A binder at this site has to handle oily and charged side chains lying side by side. The target, an ArnR1-like winged helix-turn-helix domain-containing protein from a Candidatus Bathyarchaeota archaeon, presents strands that mix valines with arginines, flanked by an acidic loop and helices.

Target sequence: MVDGLAGKRRGRIEIMMDILDRASKGMNKTDIGYGANLNLNMVNGYLPLLMKRGLIVRVDGETGDIFRITQKGRKVLKNYREIEKIT

Starting nanobody (VHH): QVQLQESGGGLVQAGGSLRLSCAASGTSFSNDQFGWYRQAPGKEREFVAAIVWDDATNYADSVKGRFTISRDNAKNTVYLQMNSLKPEDTAVYYCAVRRLSPGLSPSRTYWGQGTQVTVSS

This is the structural model for those sequences.
Amino acid sequence: MVDGLAGKRRGRIEIMMDILDRASKGMNKTDIGYGANLNLNMVNGYLPLLMKRGLIVRVDGETGDIFRITQKGRKVLKNYREIEKIT
Amino acid sequence: QVQLQESGGGLVQAGGSLRLSCAASGTSFSNDQFGWYRQAPGKEREFVAAIVWDDATNYADSVKGRFTISRDNAKNTVYLQMNSLKPEDTAVYYCAVRRLSPGLSPSRTYWGQGTQVTVSS
Repeated sequence: MVDGLAGKRRGRIEIMMDILDRASKGMNKTDIGYGANLNLNMVNGYLPLLMKRGLIVRVDGETGDIFRITQKGRKVLKNYREIEKIT
Repeated sequence: QVQLQESGGGLVQAGGSLRLSCAASGTSFSNDQFGWYRQAPGKEREFVAAIVWDDATNYADSVKGRFTISRDNAKNTVYLQMNSLKPEDTAVYYCAVRRLSPGLSPSRTYWGQGTQVTVSS
């Protein structure tokens, strides 16, 4: 039967945290995709979700939008990292 | 109706400082993104700085460490503190407001009329 590539897939929460980590200094959409190892479709799916949850904001930049982690997003990322240390 | 009025421009020697102000009306001040842009003669308008509802900021590389954007919600005013000014900072500076979308739609930018900053050597 069909098995997924379990050893090669990140869970949804891990992907969201990778995006938050990349957005810590502010980063455009393309560089977030490269840095978090996401294709365009995935980036276009996750960014609106993260913005709706108030974890990332869209900020103007020199060559287009910059996506930057919010204070709420930083707290979520910190808590995720603390939990990850225990497990 | 969105209205933006810049002030504080002028002539200053290199190494000097200026503080620009942008009085805003007709906006949801606490929820909108505000920014400063500049345009030198014969050049395209370029991004300088932006501030959003979470007080997160972003700066053009050429002004990082020298310019600071800030806001005063009680006065509906956005500021640009410009320190260590250089002749290449000479431009018309525009205040702008951009309505933030949850990332689903393009936002629209509204512009002020601009204020001239001239930095002599």

Numbering runs sequentially along each chain and follows no antibody scheme. All structures and outcomes here come from computation, with no assay behind them. Each candidate is made from the best design so far, the incumbent, and compared with it.

## Candidate 1

Are Asn58Trp and Pro102Leu bad news for binding?

Prediction: Yes, very bad news. In the incumbent, Asn58 of CDR2 hydrogen-bonds to the backbone of target Asp60, while Pro102 of CDR3 has no steady contact. The candidate cannot be placed on the target with confidence. A bulky ring may disrupt that hydrogen bond, but neither swap is tested alone.

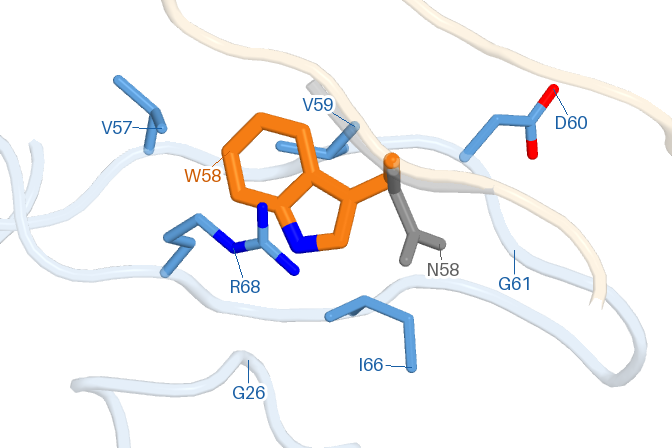
Asn58Trp overlaid on the incumbent's pose near target Val59, Asp60 and Arg68, with the old side chain gray, the new one orange and target residues blue. Here and below, any dashes link polar atoms that lie close in one sampled model; the text counts only contacts that most of the models share.

## Candidate 2

Does the variant with Thr57Asp and Arg98His bind less well than the incumbent?

Prediction: Yes, far less well. The backbone of binder Thr57 hydrogen-bonds to target Arg68, and binder Arg98 forms salt bridges with target Asp60 and Asp65. After the swaps, no reliable binding arrangement emerges. Histidine, shorter and mostly neutral, probably cannot keep those bridges, though the added aspartate may also hurt.

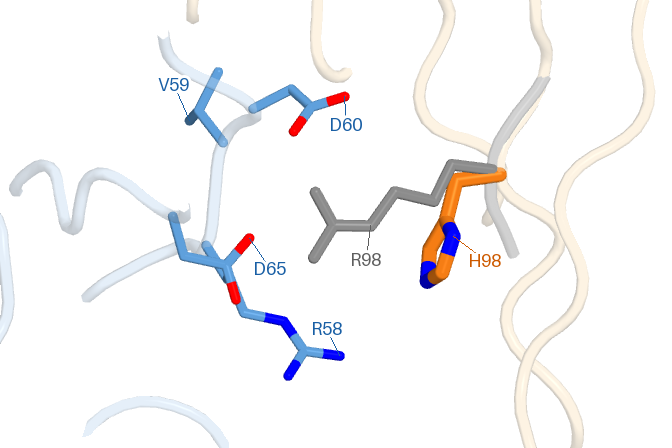
Arg98His overlaid on the incumbent's pose near target Arg58, Asp60 and Asp65.

## Candidate 3

What is the expected outcome of Ala50Ser with Arg98Asn?

Prediction: Probably much weaker binding. Ala50 of CDR2 only grazes target Val59 and Asp60, whereas Arg98 of CDR3 pairs with the acidic loop. The candidate's position is uncertain, so losing that positive charge is only a plausible explanation.

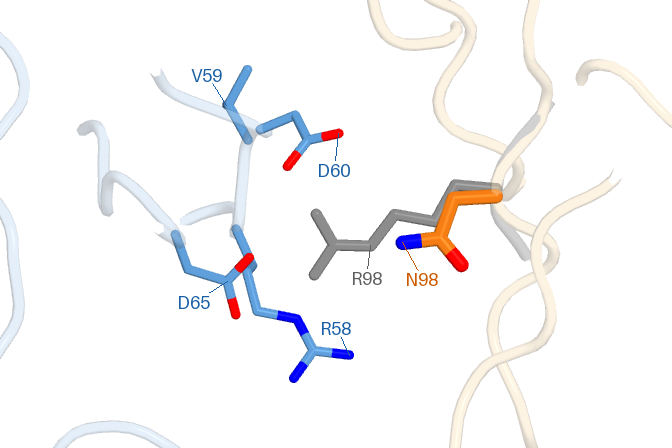
Arg98Asn overlaid on the incumbent's pose near target Asp60 and Asp65.

## Candidate 4

Do Ala50Glu and Val52Leu spell trouble for binding?

Prediction: Yes, serious trouble. Val52 of CDR2 rests against target Val57 and Val59, and binder Ala50 lies close to target Asp60. With both swapped, no convincing complex forms. Glutamate could repel the aspartate, leucine could crowd the valines, or both.

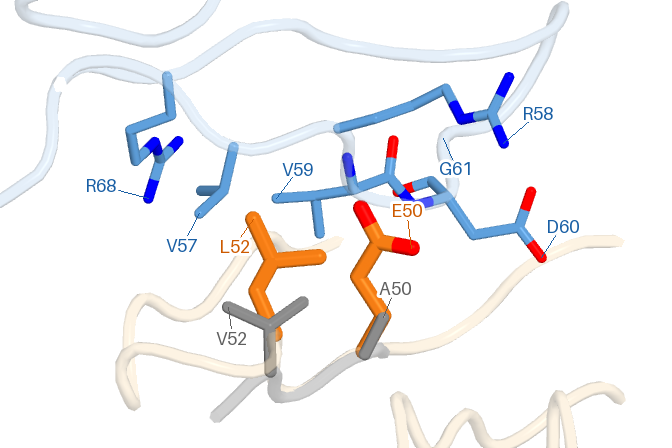
Val52Leu and Ala50Glu overlaid on the incumbent's pose near target Val57, Val59 and Asp60.

## Candidate 5

Does the Thr57Arg variant bind less well than the incumbent?

Prediction: No, about as well. This CDR2 position keeps its hydrogen bond to target Arg68, presumably because the bond uses the binder's backbone. New hydrogen bonds from binder Gln33 to target Asp60 and binder Gly103 to target Arg58 bring no clear gain. The starting design remains the incumbent.

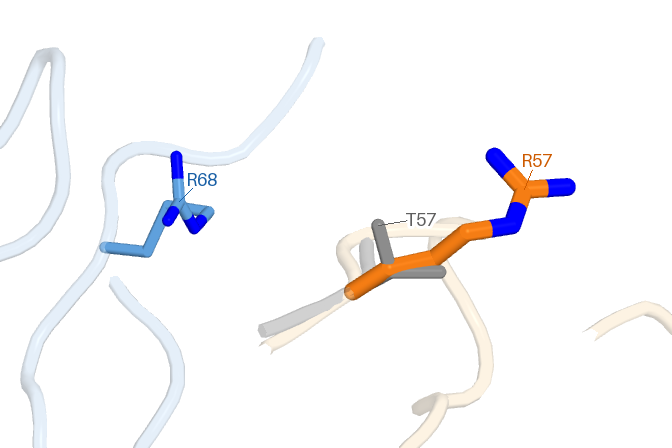
Thr57Arg beside target Arg68.

## Candidate 6

What should we expect from Ser107Gly with Thr109Arg?

Prediction: Probably improved binding. In CDR3, Thr109 has no steady partner, but Arg109 forms a salt bridge with target Asp60. Gly107 gives up a faint contact with target Arg58, and binder Ala60 leaves target Glu62. The new charge pair is the likeliest benefit, although the swaps are not separated. Both carry forward.

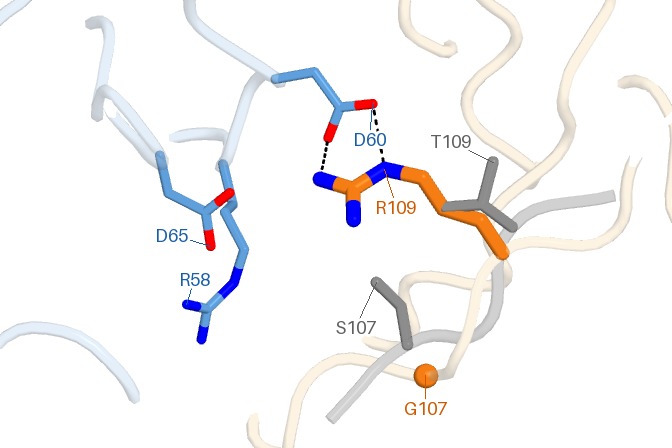
Thr109Arg and Ser107Gly with target Arg58, Asp60 and Asp65.

## Candidate 7

Is Val52Trp bad news for binding?

Prediction: Yes, very bad news. Binder Val52 sits against the target's strand valines, and this swap alone leaves no trustworthy placement. Tryptophan is also hydrophobic, so the problem is probably its size.

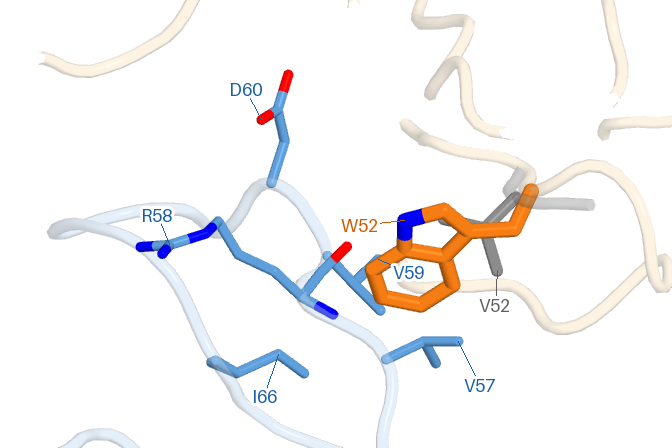
Val52Trp overlaid on the incumbent's pose near target Val57 and Val59.

## Candidate 8

Does the Ala56Ile variant bind less well than the incumbent?

Prediction: No, it binds better. Ala56 of CDR2 just brushes target Arg68, whereas isoleucine lies against target Val57, Arg68 and Thr70. Its branched side chain appears to cover surface that a methyl group cannot reach. Binder Ala60 also regains contact with target Glu62. The swap is kept.

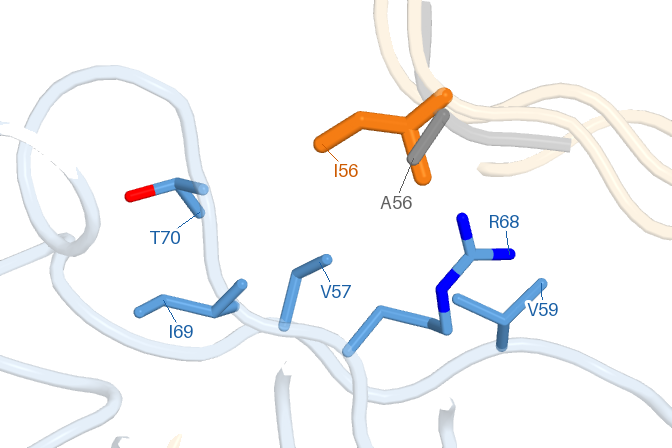
Ala56Ile with target Val57, Arg68 and Thr70.

## Candidate 9

What is the expected outcome of Leu100Gln with Pro106Trp?

Prediction: Probably unchanged binding. In CDR3, Trp106 keeps proline's contact with target Arg58 and adds a hydrogen bond to its backbone, but Gln100 loses leucine's contact with target Val57. Binder Arg98 also loses its bridge to target Asp65, and binder Pro102 leaves target Lys52. Gains and losses may cancel, and the incumbent stays.

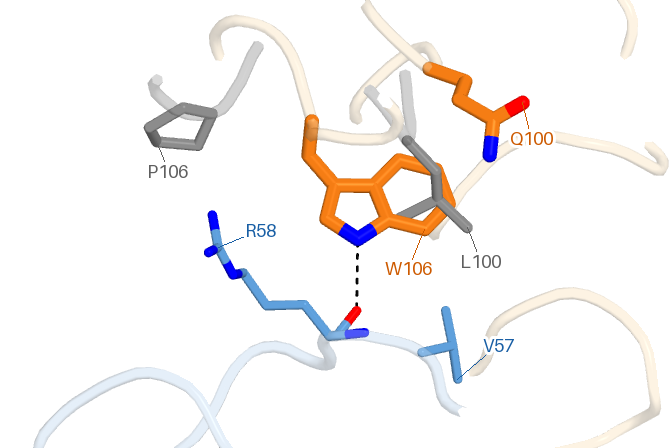
Pro106Trp and Leu100Gln near target Val57 and Arg58, with the old binder overlaid on the new pose.

## Candidate 10

Is Ala50Ser on its own bad news for binding?

Prediction: No, neither good nor bad. Serine sits closer against target Asp60 and hydrogen-bonds to its backbone, while binder Ser101 gains a backbone hydrogen bond to target Arg58. However, binder Val52 and Asn58 lose contact with target Val59 and Ile66, respectively. The swap is not kept. Its mildness points to Arg98Asn as the problem in candidate 3, although the incumbent has since changed.

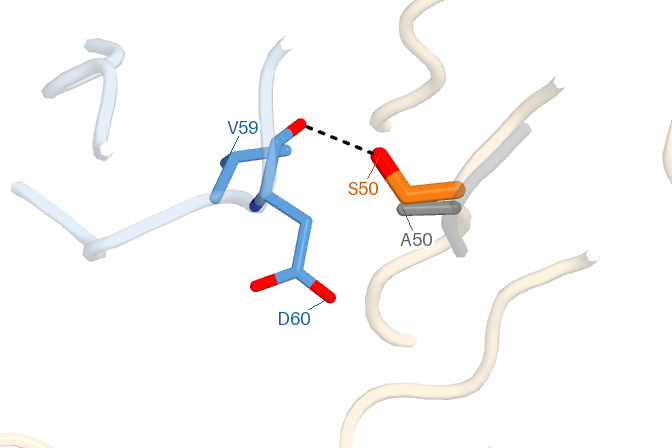
Ala50Ser beside target Val59 and Asp60.

## Candidate 11

Does the variant with Trp53Tyr and Ile56Pro bind less well than the incumbent?

Prediction: Yes, less well. In CDR2, Tyr53 loses tryptophan's contact with target Thr70. Pro56 still touches target Arg68 but no longer reaches target Val57 or Thr70. Thinner coverage of this patch probably explains the decline, and both swaps are dropped.

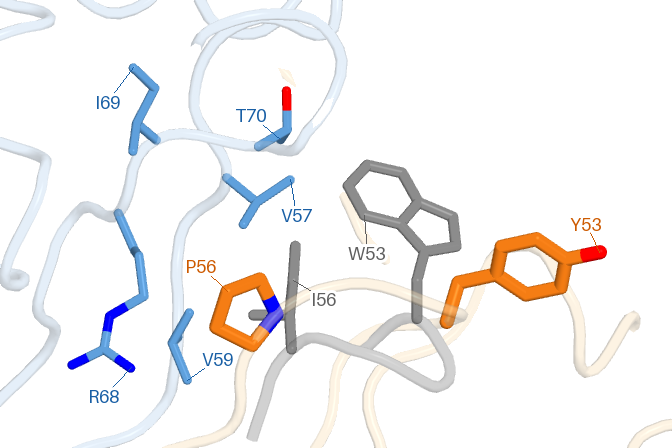
Ile56Pro and Trp53Tyr with target Val57, Arg68 and Thr70.

## Candidate 12

What should we expect from Pro102Phe with Ser105Asp?

Prediction: Probably improved binding. The partners of these CDR3 residues do not change, so contacts alone do not explain it. Phenylalanine may cover target Met51 and Lys52 more fully than proline does. Aspartate, like serine, hardly touches target Arg58, but could attract its charge. Both swaps join the incumbent.

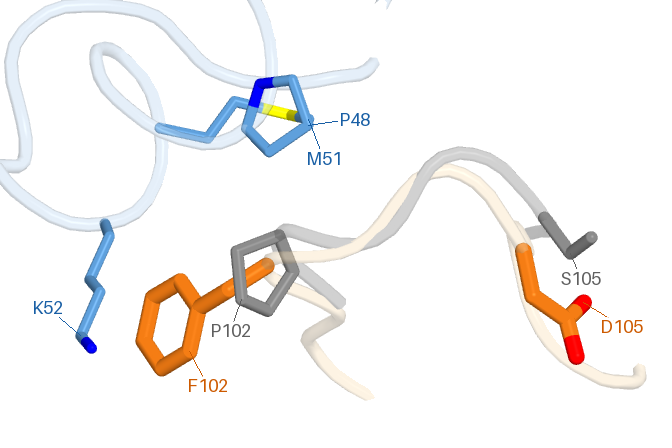
Pro102Phe and Ser105Asp with target Pro48, Met51 and Lys52.

## Candidate 13

Do Trp53Val and Ser101Thr spell trouble for binding?

Prediction: No, they make little difference. Binder Val53 keeps tryptophan's contact with target Val57 but loses target Thr70. In CDR3, Ser101 only skims target Met51 and Arg58, whereas threonine hydrogen-bonds to that arginine. Binder Arg98 also no longer sits close to its like charge. The effects may be small or offsetting, and neither swap is kept.

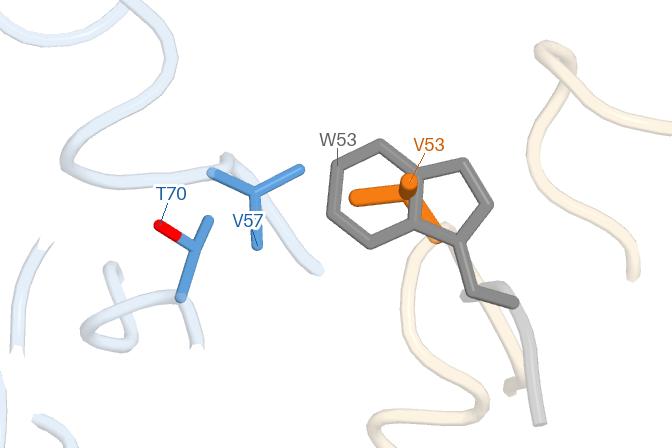
Trp53Val with target Val57 and Thr70.

## Candidate 14

Does the variant with Phe102Gly and Pro106Ile bind less well than the incumbent?

Prediction: Yes, less well. Glycine loses phenylalanine's contacts with target Met51 and Lys52, and isoleucine loses proline's with target Arg58. Binder Asn58, Gly103 and Leu104 also lose contacts with target Ile66, Arg58 and Asn44, respectively. Adding glycine while removing proline may loosen CDR3. The incumbent stays.

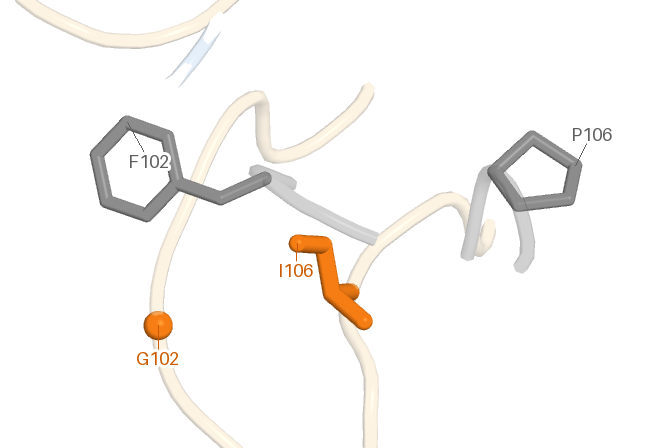
Phe102Gly and Pro106Ile, with the old binder overlaid on the new pose.

## Candidate 15

What is the expected outcome of Leu104Ile?

Prediction: Probably unchanged binding. This CDR3 residue keeps its contact with target Asn44 and its backbone hydrogen bond to target Arg58. It loses target Pro48, apparently at little cost. Leucine is retained.

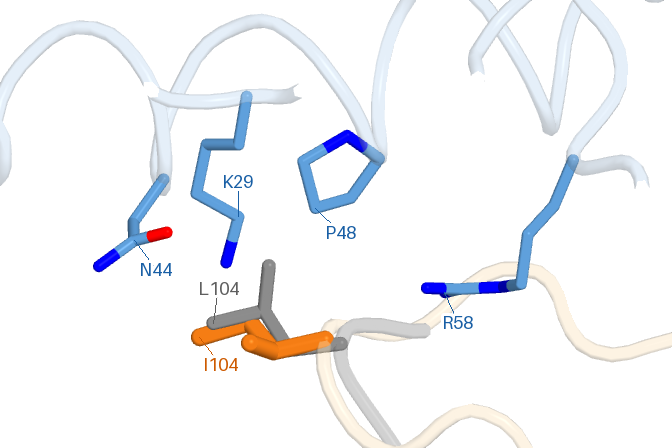
Leu104Ile with target Asn44, Pro48 and Arg58.

## Candidate 16

Is Ser101Thr on its own bad news for binding?

Prediction: No, neither good nor bad. Threonine again replaces light contacts with a hydrogen bond to target Arg58, which may merely substitute for a bond to water. This suggests that Trp53Val is also roughly neutral in candidate 13. The incumbent stays.

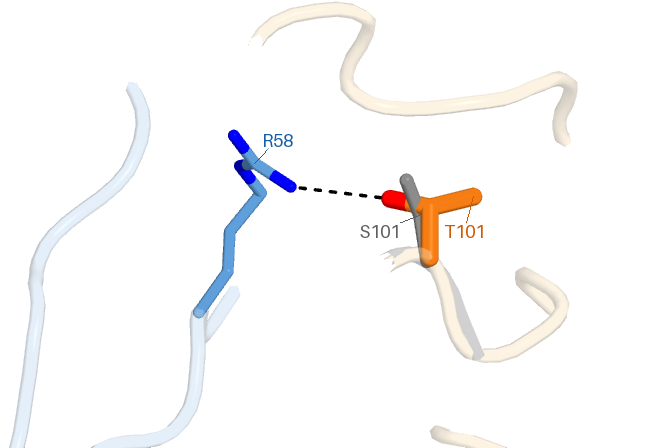
Ser101Thr beside target Arg58.

## What the predictions favor

The best design is candidate 12, which carries Ala56Ile, Pro102Phe, Ser105Asp, Ser107Gly and Thr109Arg. Its interface is modelled with confidence, and it is predicted to bind far better than the starting design.

Final sequence: QVQLQESGGGLVQAGGSLRLSCAASGTSFSNDQFGWYRQAPGKEREFVAAIVWDDITNYADSVKGRFTISRDNAKNTVYLQMNSLKPEDTAVYYCAVRRLSFGLDPGRRYWGQGTQVTVSS

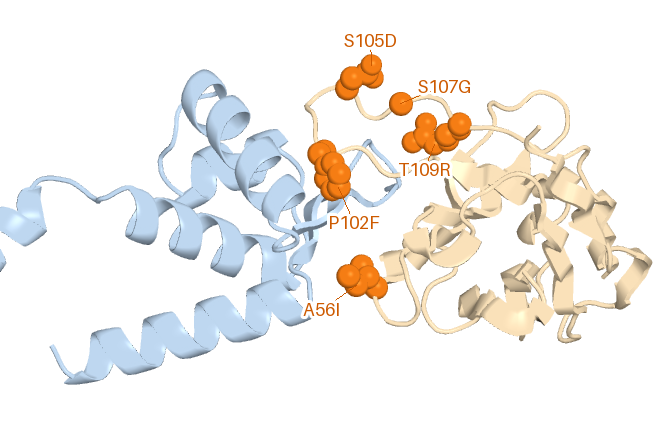
The final complex, with the target pale blue, the binder pale orange and side chains that differ from the start as orange spheres.

The predictions favor positive charge facing the acidic loop: binder Arg98 and Arg109 both pair with target Asp60 and Asp65. Binder Gln33, Tyr37 and Phe47 also engage that loop, though no swap tests them.

Along the strands, they favor hydrophobic side chains sized to fit, with a compact valine at binder position 52 and isoleucine at 56. Nearby, binder position 50 suits alanine or serine, and Asn58 supplies hydrogen bonds. In CDR3, they favor Phe102 against the target's helix and Pro106 against target Arg58, though both are tested only in paired swaps. Binder positions 53, 57, 101 and 104 allow some variation.

The clearest thing to avoid is tryptophan at binder position 52. Paired swaps also warn against removing the charge at 98, placing glutamate at 50 or tryptophan at 58, and trimming the contacts at 56 or 102. An extra hydrogen bond does not by itself promise better predicted binding.